The target is thiamine-phosphate pyrophosphorylase from Pseudarcicella hirudinis.

Target sequence: MMKLIVISNPTSLVNEKDLIQQLFESGLETFHLRKPEMSSDEFEHFLKEIKPQFLRRIVIHAHHQLINRYNLKGIHLTGRLLEEMDKLELKQLVKKIRTRGLTVSASLHSLEEITALPVSLDYVFLSPVYHSISKAGYPAGFELPDLKRFFQKTEIKTPVIALGGVSAEKIMELREIGFSGTALLGSIWQAENPLINWQKSLENTQNSAV

Starting minibinder: MLKLKLDISDDEFKEFASSMLDDDDDIKVAVRLYSKRRNSPVFVTFFFPFFNEEEIEALKENYGSIELYEEDDE

In silico complex, binder last:
Amino acid sequence: MMKLIVISNPTSLVNEKDLIQQLFESGLETFHLRKPEMSSDEFEHFLKEIKPQFLRRIVIHAHHQLINRYNLKGIHLTGRLLEEMDKLELKQLVKKIRTRGLTVSASLHSLEEITALPVSLDYVFLSPVYHSISKAGYPAGFELPDLKRFFQKTEIKTPVIALGGVSAEKIMELREIGFSGTALLGSIWQAENPLINWQKSLENTQNSAV
Amino acid sequence: MLKLKLDISDDEFKEFASSMLDDDDDIKVAVRLYSKRRNSPVFVTFFFPFFNEEEIEALKENYGSIELYEEDDE
Repeated sequence: MMKLIVISNPTSLVNEKDLIQQLFESGLETFHLRKPEMSSDEFEHFLKEIKPQFLRRIVIHAHHQLINRYNLKGIHLTGRLLEEMDKLELKQLVKKIRTRGLTVSASLHSLEEITALPVSLDYVFLSPVYHSISKAGYPAGFELPDLKRFFQKTEIKTPVIALGGVSAEKIMELREIGFSGTALLGSIWQAENPLINWQKSLENTQNSAV
Repeated sequence: MLKLKLDISDDEFKEFASSMLDDDDDIKVAVRLYSKRRNSPVFVTFFFPFFNEEEIEALKENYGSIELYEEDDE
């Protein structure tokens, strides 16, 4: 079964919290709240305005201590945190979070990082899939045939979610390549009709024959 | 912004961790993070999952002010 995830816009948008709750009401089960500019107090205020029954669908990218006050879905580890932890530190972190019934996810940018994970996570983002070159000129470097071979030939412990340039129209291709799910950002928050794009994405995820 | 700052010795922190944690690997990780990365986001992340709010409050009461620290992600 293919996962369908929405990641928040990095900056605040008008009516954003209402739209997030409409997405939850429309079947969104996993929402990644990433707001790099928010303080802990601002981030907590944001969570308080979400209906309590939906908090269990929210994964937070920062202010991880808030898992002690809110019944959230999980935490997301930044690439910097992953680079700074050794094998034992990551293993014990994952164990501690999962023992609490929460998920652990992370962002990866290469196939080598997927195979090098010392412990399985609940899932990882691989990005950017459709935007292969970063703004700093660093090639992100994914050819779709190479991804397909990787998923066919490699035993992968952790489900891999496609991120970067993903839209409803690309979900079936990404499933065929071998991704375990997709994550949406711009196709929701930059759309004239976010709920329509969400519904198309959900239909394409559910209509996959497998 | 929360910051984790403790003005205690490594031996004092080891004693605290040993009194609060049952798993030897958890104790080793907590002590190692304290010794290497007191002002690092990695320490804040690891410190927080190993100790609940009551344990953090006990640490604060015994060793002065405590600040939990996080930085923005990349």

All structures and binding effects here are predicted by computation, not measured in a laboratory.

Problem: True or false: with E70->D, the binder is predicted to bind less well than the starting design.

Solution: True, far less well. E70, on the binder's second strand, has no stable target contact, yet shortening it leaves the variant without a reliable pose. The contacts do not explain this, and the starting design remains the incumbent.

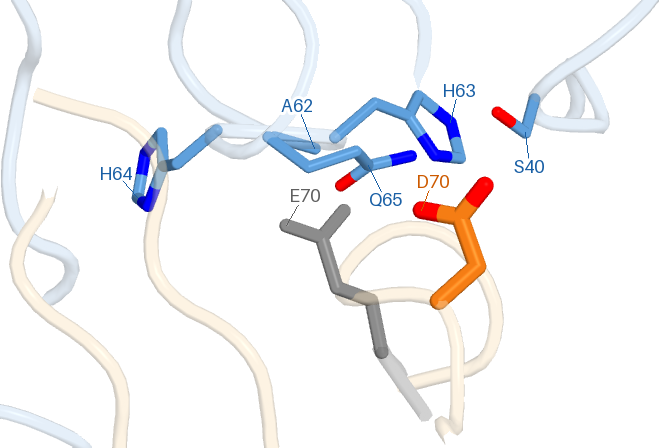
E70->D overlaid on the earlier pose near target S40, H63 and H64, with the old side chain gray, the new one orange and target residues blue. Here and below, any dashes link polar atoms that lie close in one sampled model; only those that persist from model to model count as bonds in the text.

Problem: Is T45->L, in the binder's third helix, a neutral change for predicted binding?

Solution: No, it is detrimental. Threonine only grazes target H64 and L81, whereas leucine packs against them, and binder D25 slips off target Q92. The extra bulk may shift the binder enough to cancel any local benefit.

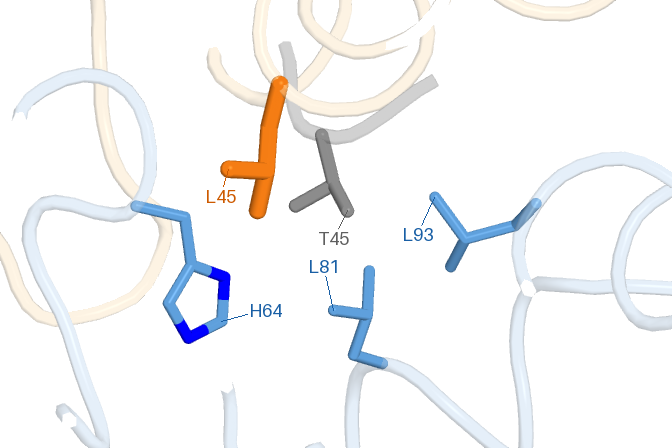
T45->L beside target H64, L81 and L93.

Problem: Is predicted binding gained or reduced with M20->F?

Solution: Greatly reduced. M20, in the binder's first helix, has no lasting contact with the target, and the variant cannot be placed with confidence. A rigid ring in place of flexible methionine may upset the binder's own packing.

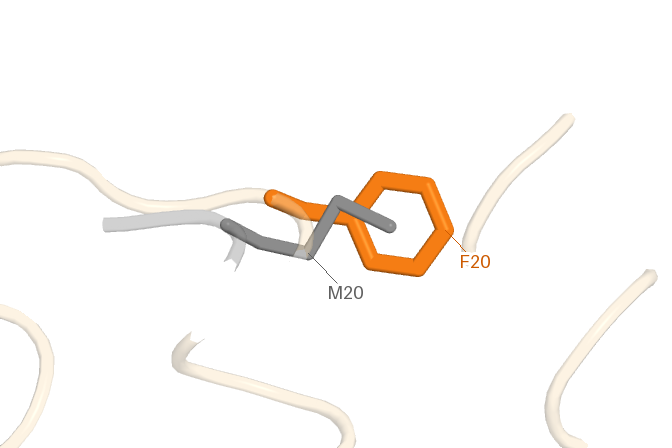
M20->F, with no target residue close enough to draw.

Problem: State whether V31->L is favourable or unfavourable for modelled binding.

Solution: Strongly favourable, and this variant becomes the incumbent. Neither side chain at this second-helix position holds a contact with the target. Elsewhere, binder D26 gains a hydrogen bond to target Q92, binder R37 a salt bridge with target E89, and binder S40 a hydrogen bond to target E84. The larger leucine may fill out the binder's interior and so position these polar groups better.

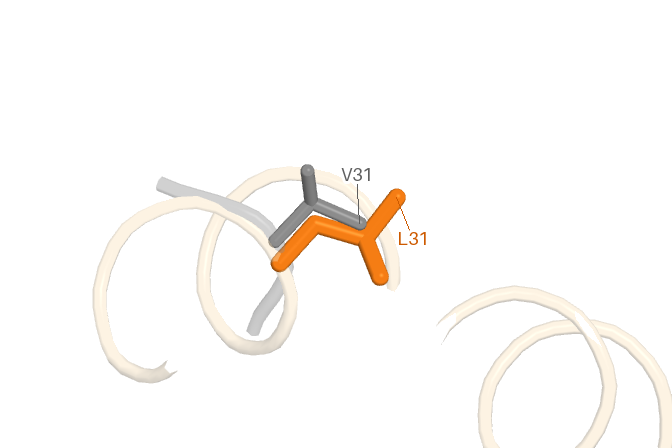
V31->L, with no target residue within drawing range.

Problem: Would L21->F be a step backward in predicted binding?

Solution: Yes, a long one. In a binder loop, L21 brushes target K96, and phenylalanine packs against it. Binder T45 also gains packing on target L81, but binder D26 loses its packing and salt bridge with K96, and binder R32 its salt bridge with target E89. The ring seems to gain contact at the expense of charge pairs.

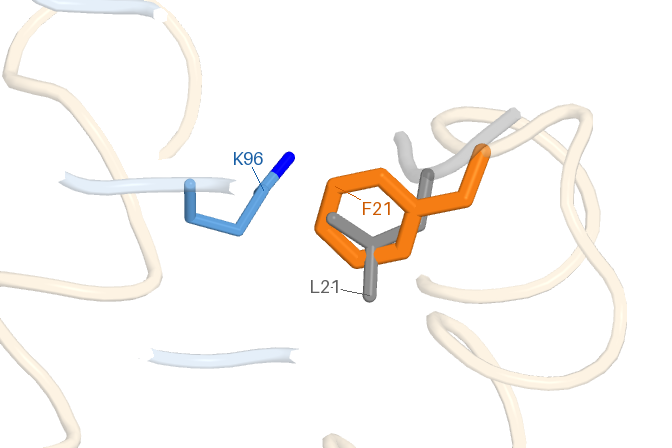
L21->F beside target K96.

Problem: Is the F51->H variant expected to bind the target worse?

Solution: Yes, much worse. F51, in the loop after the binder's third helix, makes a backbone hydrogen bond to target N68; with histidine, no dependable pose emerges. Histidine offers the same backbone, so the more hydrophobic phenyl ring may be what holds this loop in place.

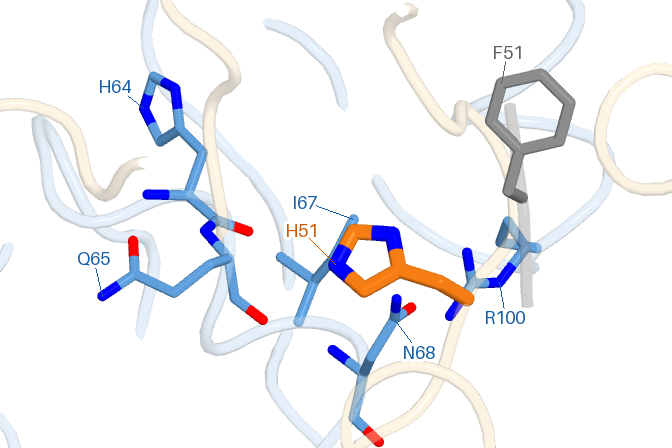
F51->H overlaid on the earlier pose near target H64, Q65, I67, N68 and R100.

Problem: True or false: with L68->Q, the binder no longer matches the incumbent's predicted binding.

Solution: True, it falls far short. From the binder's second strand, leucine packs against target Q65, which glutamine hardly reaches. Binder D26 and F46 lose their packing on target K96 and M85 respectively, and binder F48 loses a backbone hydrogen bond to target R100. A nonpolar side chain here apparently steadies the wider interface, even though its partner is polar.

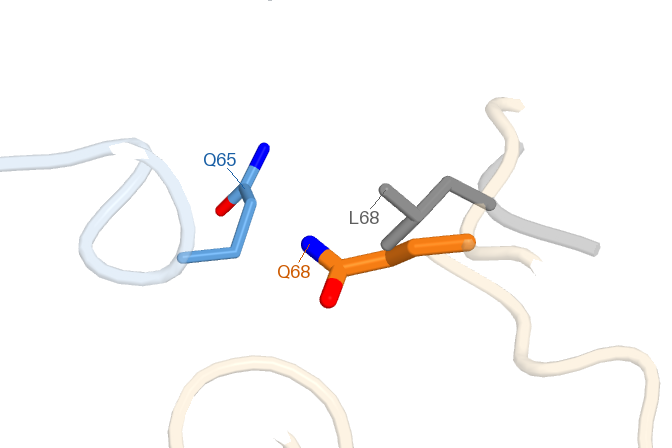
L68->Q beside target Q65.

Problem: Is E70->T neutral as far as computed binding goes?

Solution: No, it is detrimental. In the incumbent, which carries L31, binder E70 now rests against target S39 and hydrogen-bonds to the backbone of target S40. Threonine keeps none of this, perhaps because its hydroxyl is a poor substitute for a carboxylate.

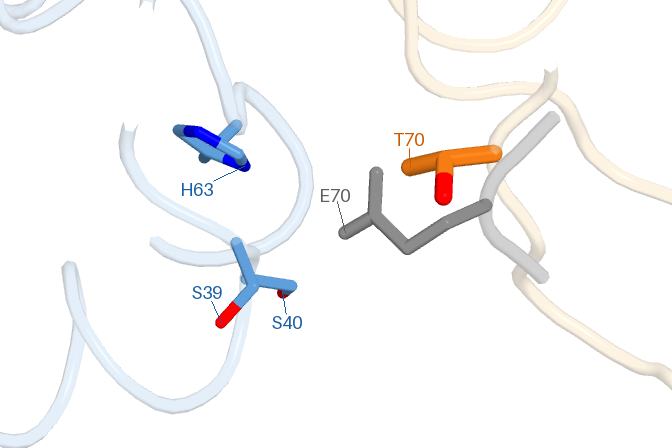
E70->T near target S39, S40 and H63.

Problem: Does I56->Q bring a gain or a reduction in predicted binding?

Solution: A large reduction. I56, in the binder's fourth helix, only skims target N68, yet glutamine leaves the pose uncertain. So light a contact suggests that isoleucine matters mainly for hydrophobic packing within the binder.

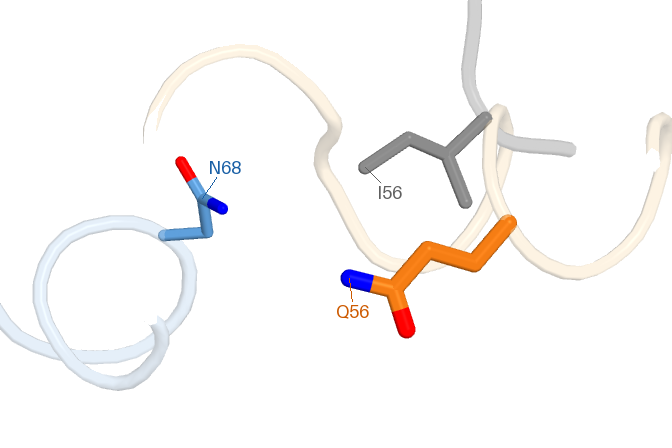
I56->Q near target N68.

Problem: State whether I56->V is predicted to be favourable or unfavourable for binding.

Solution: Strongly unfavourable. Valine is nonpolar but a carbon smaller, and it loses the faint contact with target N68. Together with the glutamine variant, this suggests that the position needs isoleucine's size and shape as well as its hydrophobicity.

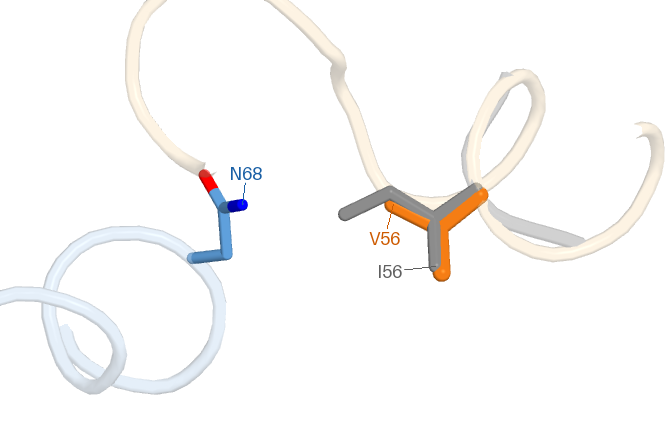
I56->V near target N68.

Problem: Would R32->Y set this binder's modelled affinity back?

Solution: Yes, a great deal. From the binder's second helix, R32 forms salt bridges with target D86 and E89. Tyrosine hydrogen-bonds to D86 and packs on E89, but carries no charge. Binder D23 also loses its salt bridge with target K95, and binder D25 lifts off target L88 and Q92. This acidic patch appears to need a positive partner to anchor the helix.

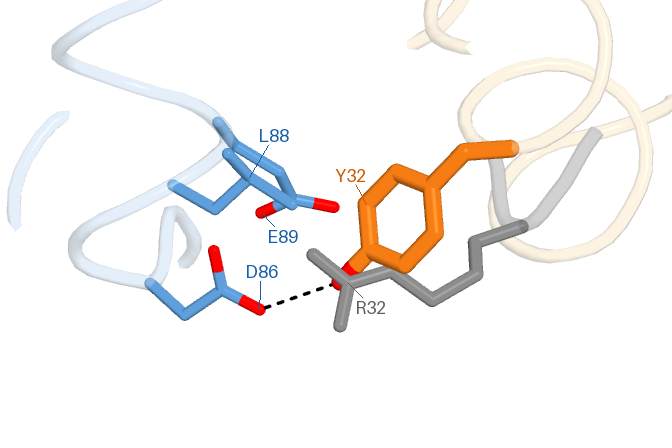
R32->Y beside target D86, L88 and E89.

Problem: Is the P49->V variant going to bind worse in the predictions?

Solution: No, better, and it becomes the incumbent. In the binder's third helix, proline packs on target I67, L93 and I97. Valine gives up I67, keeps L93 and I97, and adds packing on target K96 and a backbone hydrogen bond to target R100. Binder T45 gains contact with L93, while binder D26 stops packing on K96. Valine probably suits this hydrophobic patch while freeing the helix from proline's backbone constraint.

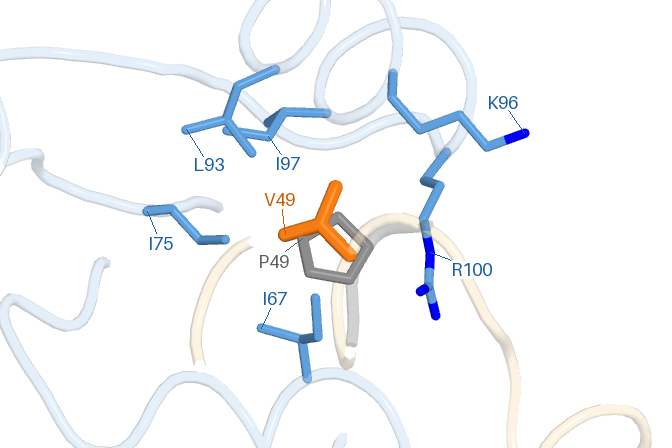
P49->V among target I67, I75, L93, K96, I97 and R100.

Problem: True or false: with E70->D added to L31 and V49, the binder is predicted to bind less well than the incumbent.

Solution: False, it binds about as well, and the incumbent stays. Like glutamate, aspartate packs on target S39 and hydrogen-bonds to the backbone of target S40. Binder V42 gains packing on target E84, while binder E53 loses it on target N68. Either acid seems to serve here, although this same replacement is very costly in the starting design, so its effect depends on the rest of the binder.

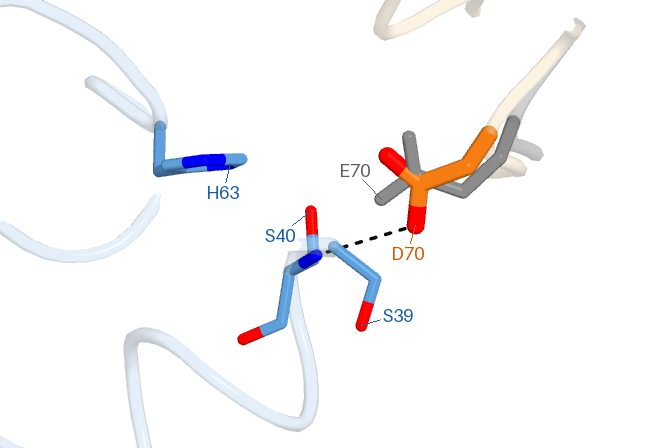
E70->D near target S39, S40 and H63.

Problem: Is L21->E a neutral replacement for expected binding?

Solution: No, it is highly detrimental. Glutamate loses leucine's light touch on target K96 and forms no salt bridge in its place. Binder V42 and T45 gain packing on target E84 and L81 respectively, but binder D23 loses its salt bridge with target K95, and binder D25 and D26 come away from target Q92. Phenylalanine also disturbs this acidic stretch, so leucine may be what keeps it aligned.

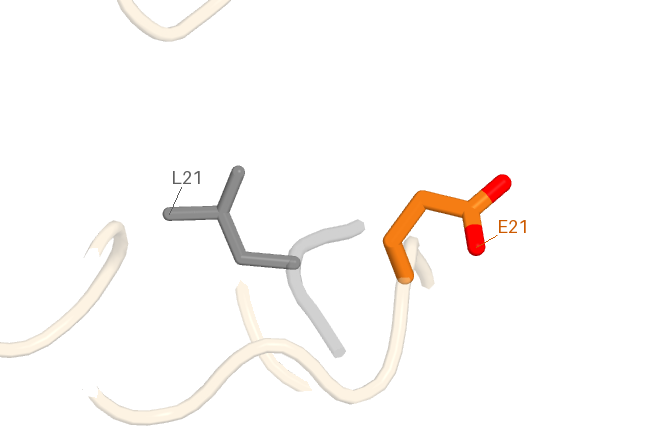
L21->E, with the old binder overlaid on the new pose and no target residue close enough to draw.

Problem: Is computed binding gained or reduced with F48->Y?

Solution: Neither, it is essentially unchanged, and the incumbent stays. In the binder's third helix, either ring packs on target Q65, with backbone hydrogen bonds to target N68 and R100. The added hydroxyl seems to find room but no partner.

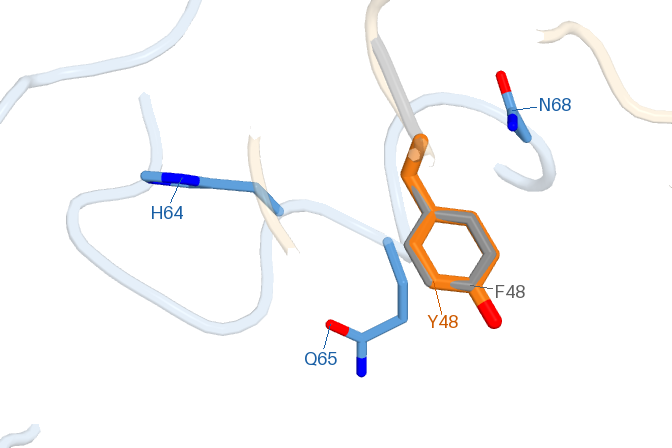
F48->Y near target H64, Q65 and N68.

The best design overall carries V31->L and P49->V. It has a confidently modelled interface and is predicted to bind far better than the starting design.

Final sequence: MLKLKLDISDDEFKEFASSMLDDDDDIKVALRLYSKRRNSPVFVTFFFVFFNEEEIEALKENYGSIELYEEDDE

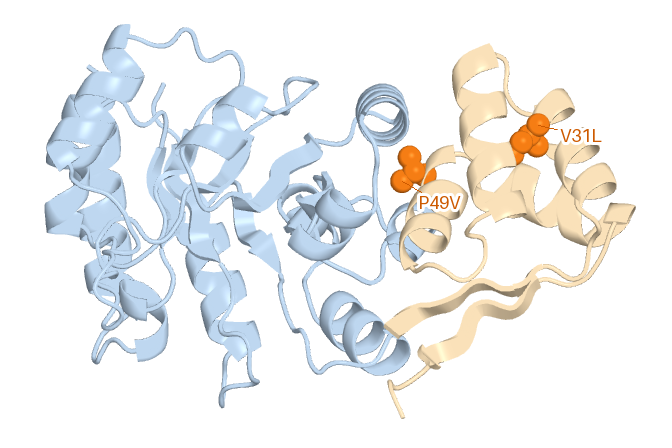
The final complex, with the target pale blue, the binder pale orange and side chains that differ from the start shown as orange spheres.

For this target, the predictions favour a nonpolar binder helix ringed by polar contacts. Binder V42, F46, V49 and F50 cover target L81, M85, L93, K96 and I97, with valine preferred to proline at 49. Threonine, which ends up hydrogen-bonded to target H64, is preferred to leucine at 45. Target Q65 takes leucine at binder position 68 and either phenylalanine or tyrosine at 48.

Around that centre, the modelled interface pairs binder R32 with target D86 and E89, binder R37 with E89, and binder D23 with target K95. Binder D25, D26 and V29 meet target Q92, binder S40 meets target E84, and an acid at binder position 70 suits the backbone of target S40.

The predictions also favour leucine at binder position 31 and keeping M20, L21, F51 and I56, whose side chains probably support the binder's own shape. They argue against removing the charge at 32 or 70, putting polar side chains at 21, 51, 56 or 68, shrinking 56, or adding bulk at 20, 21 or 45.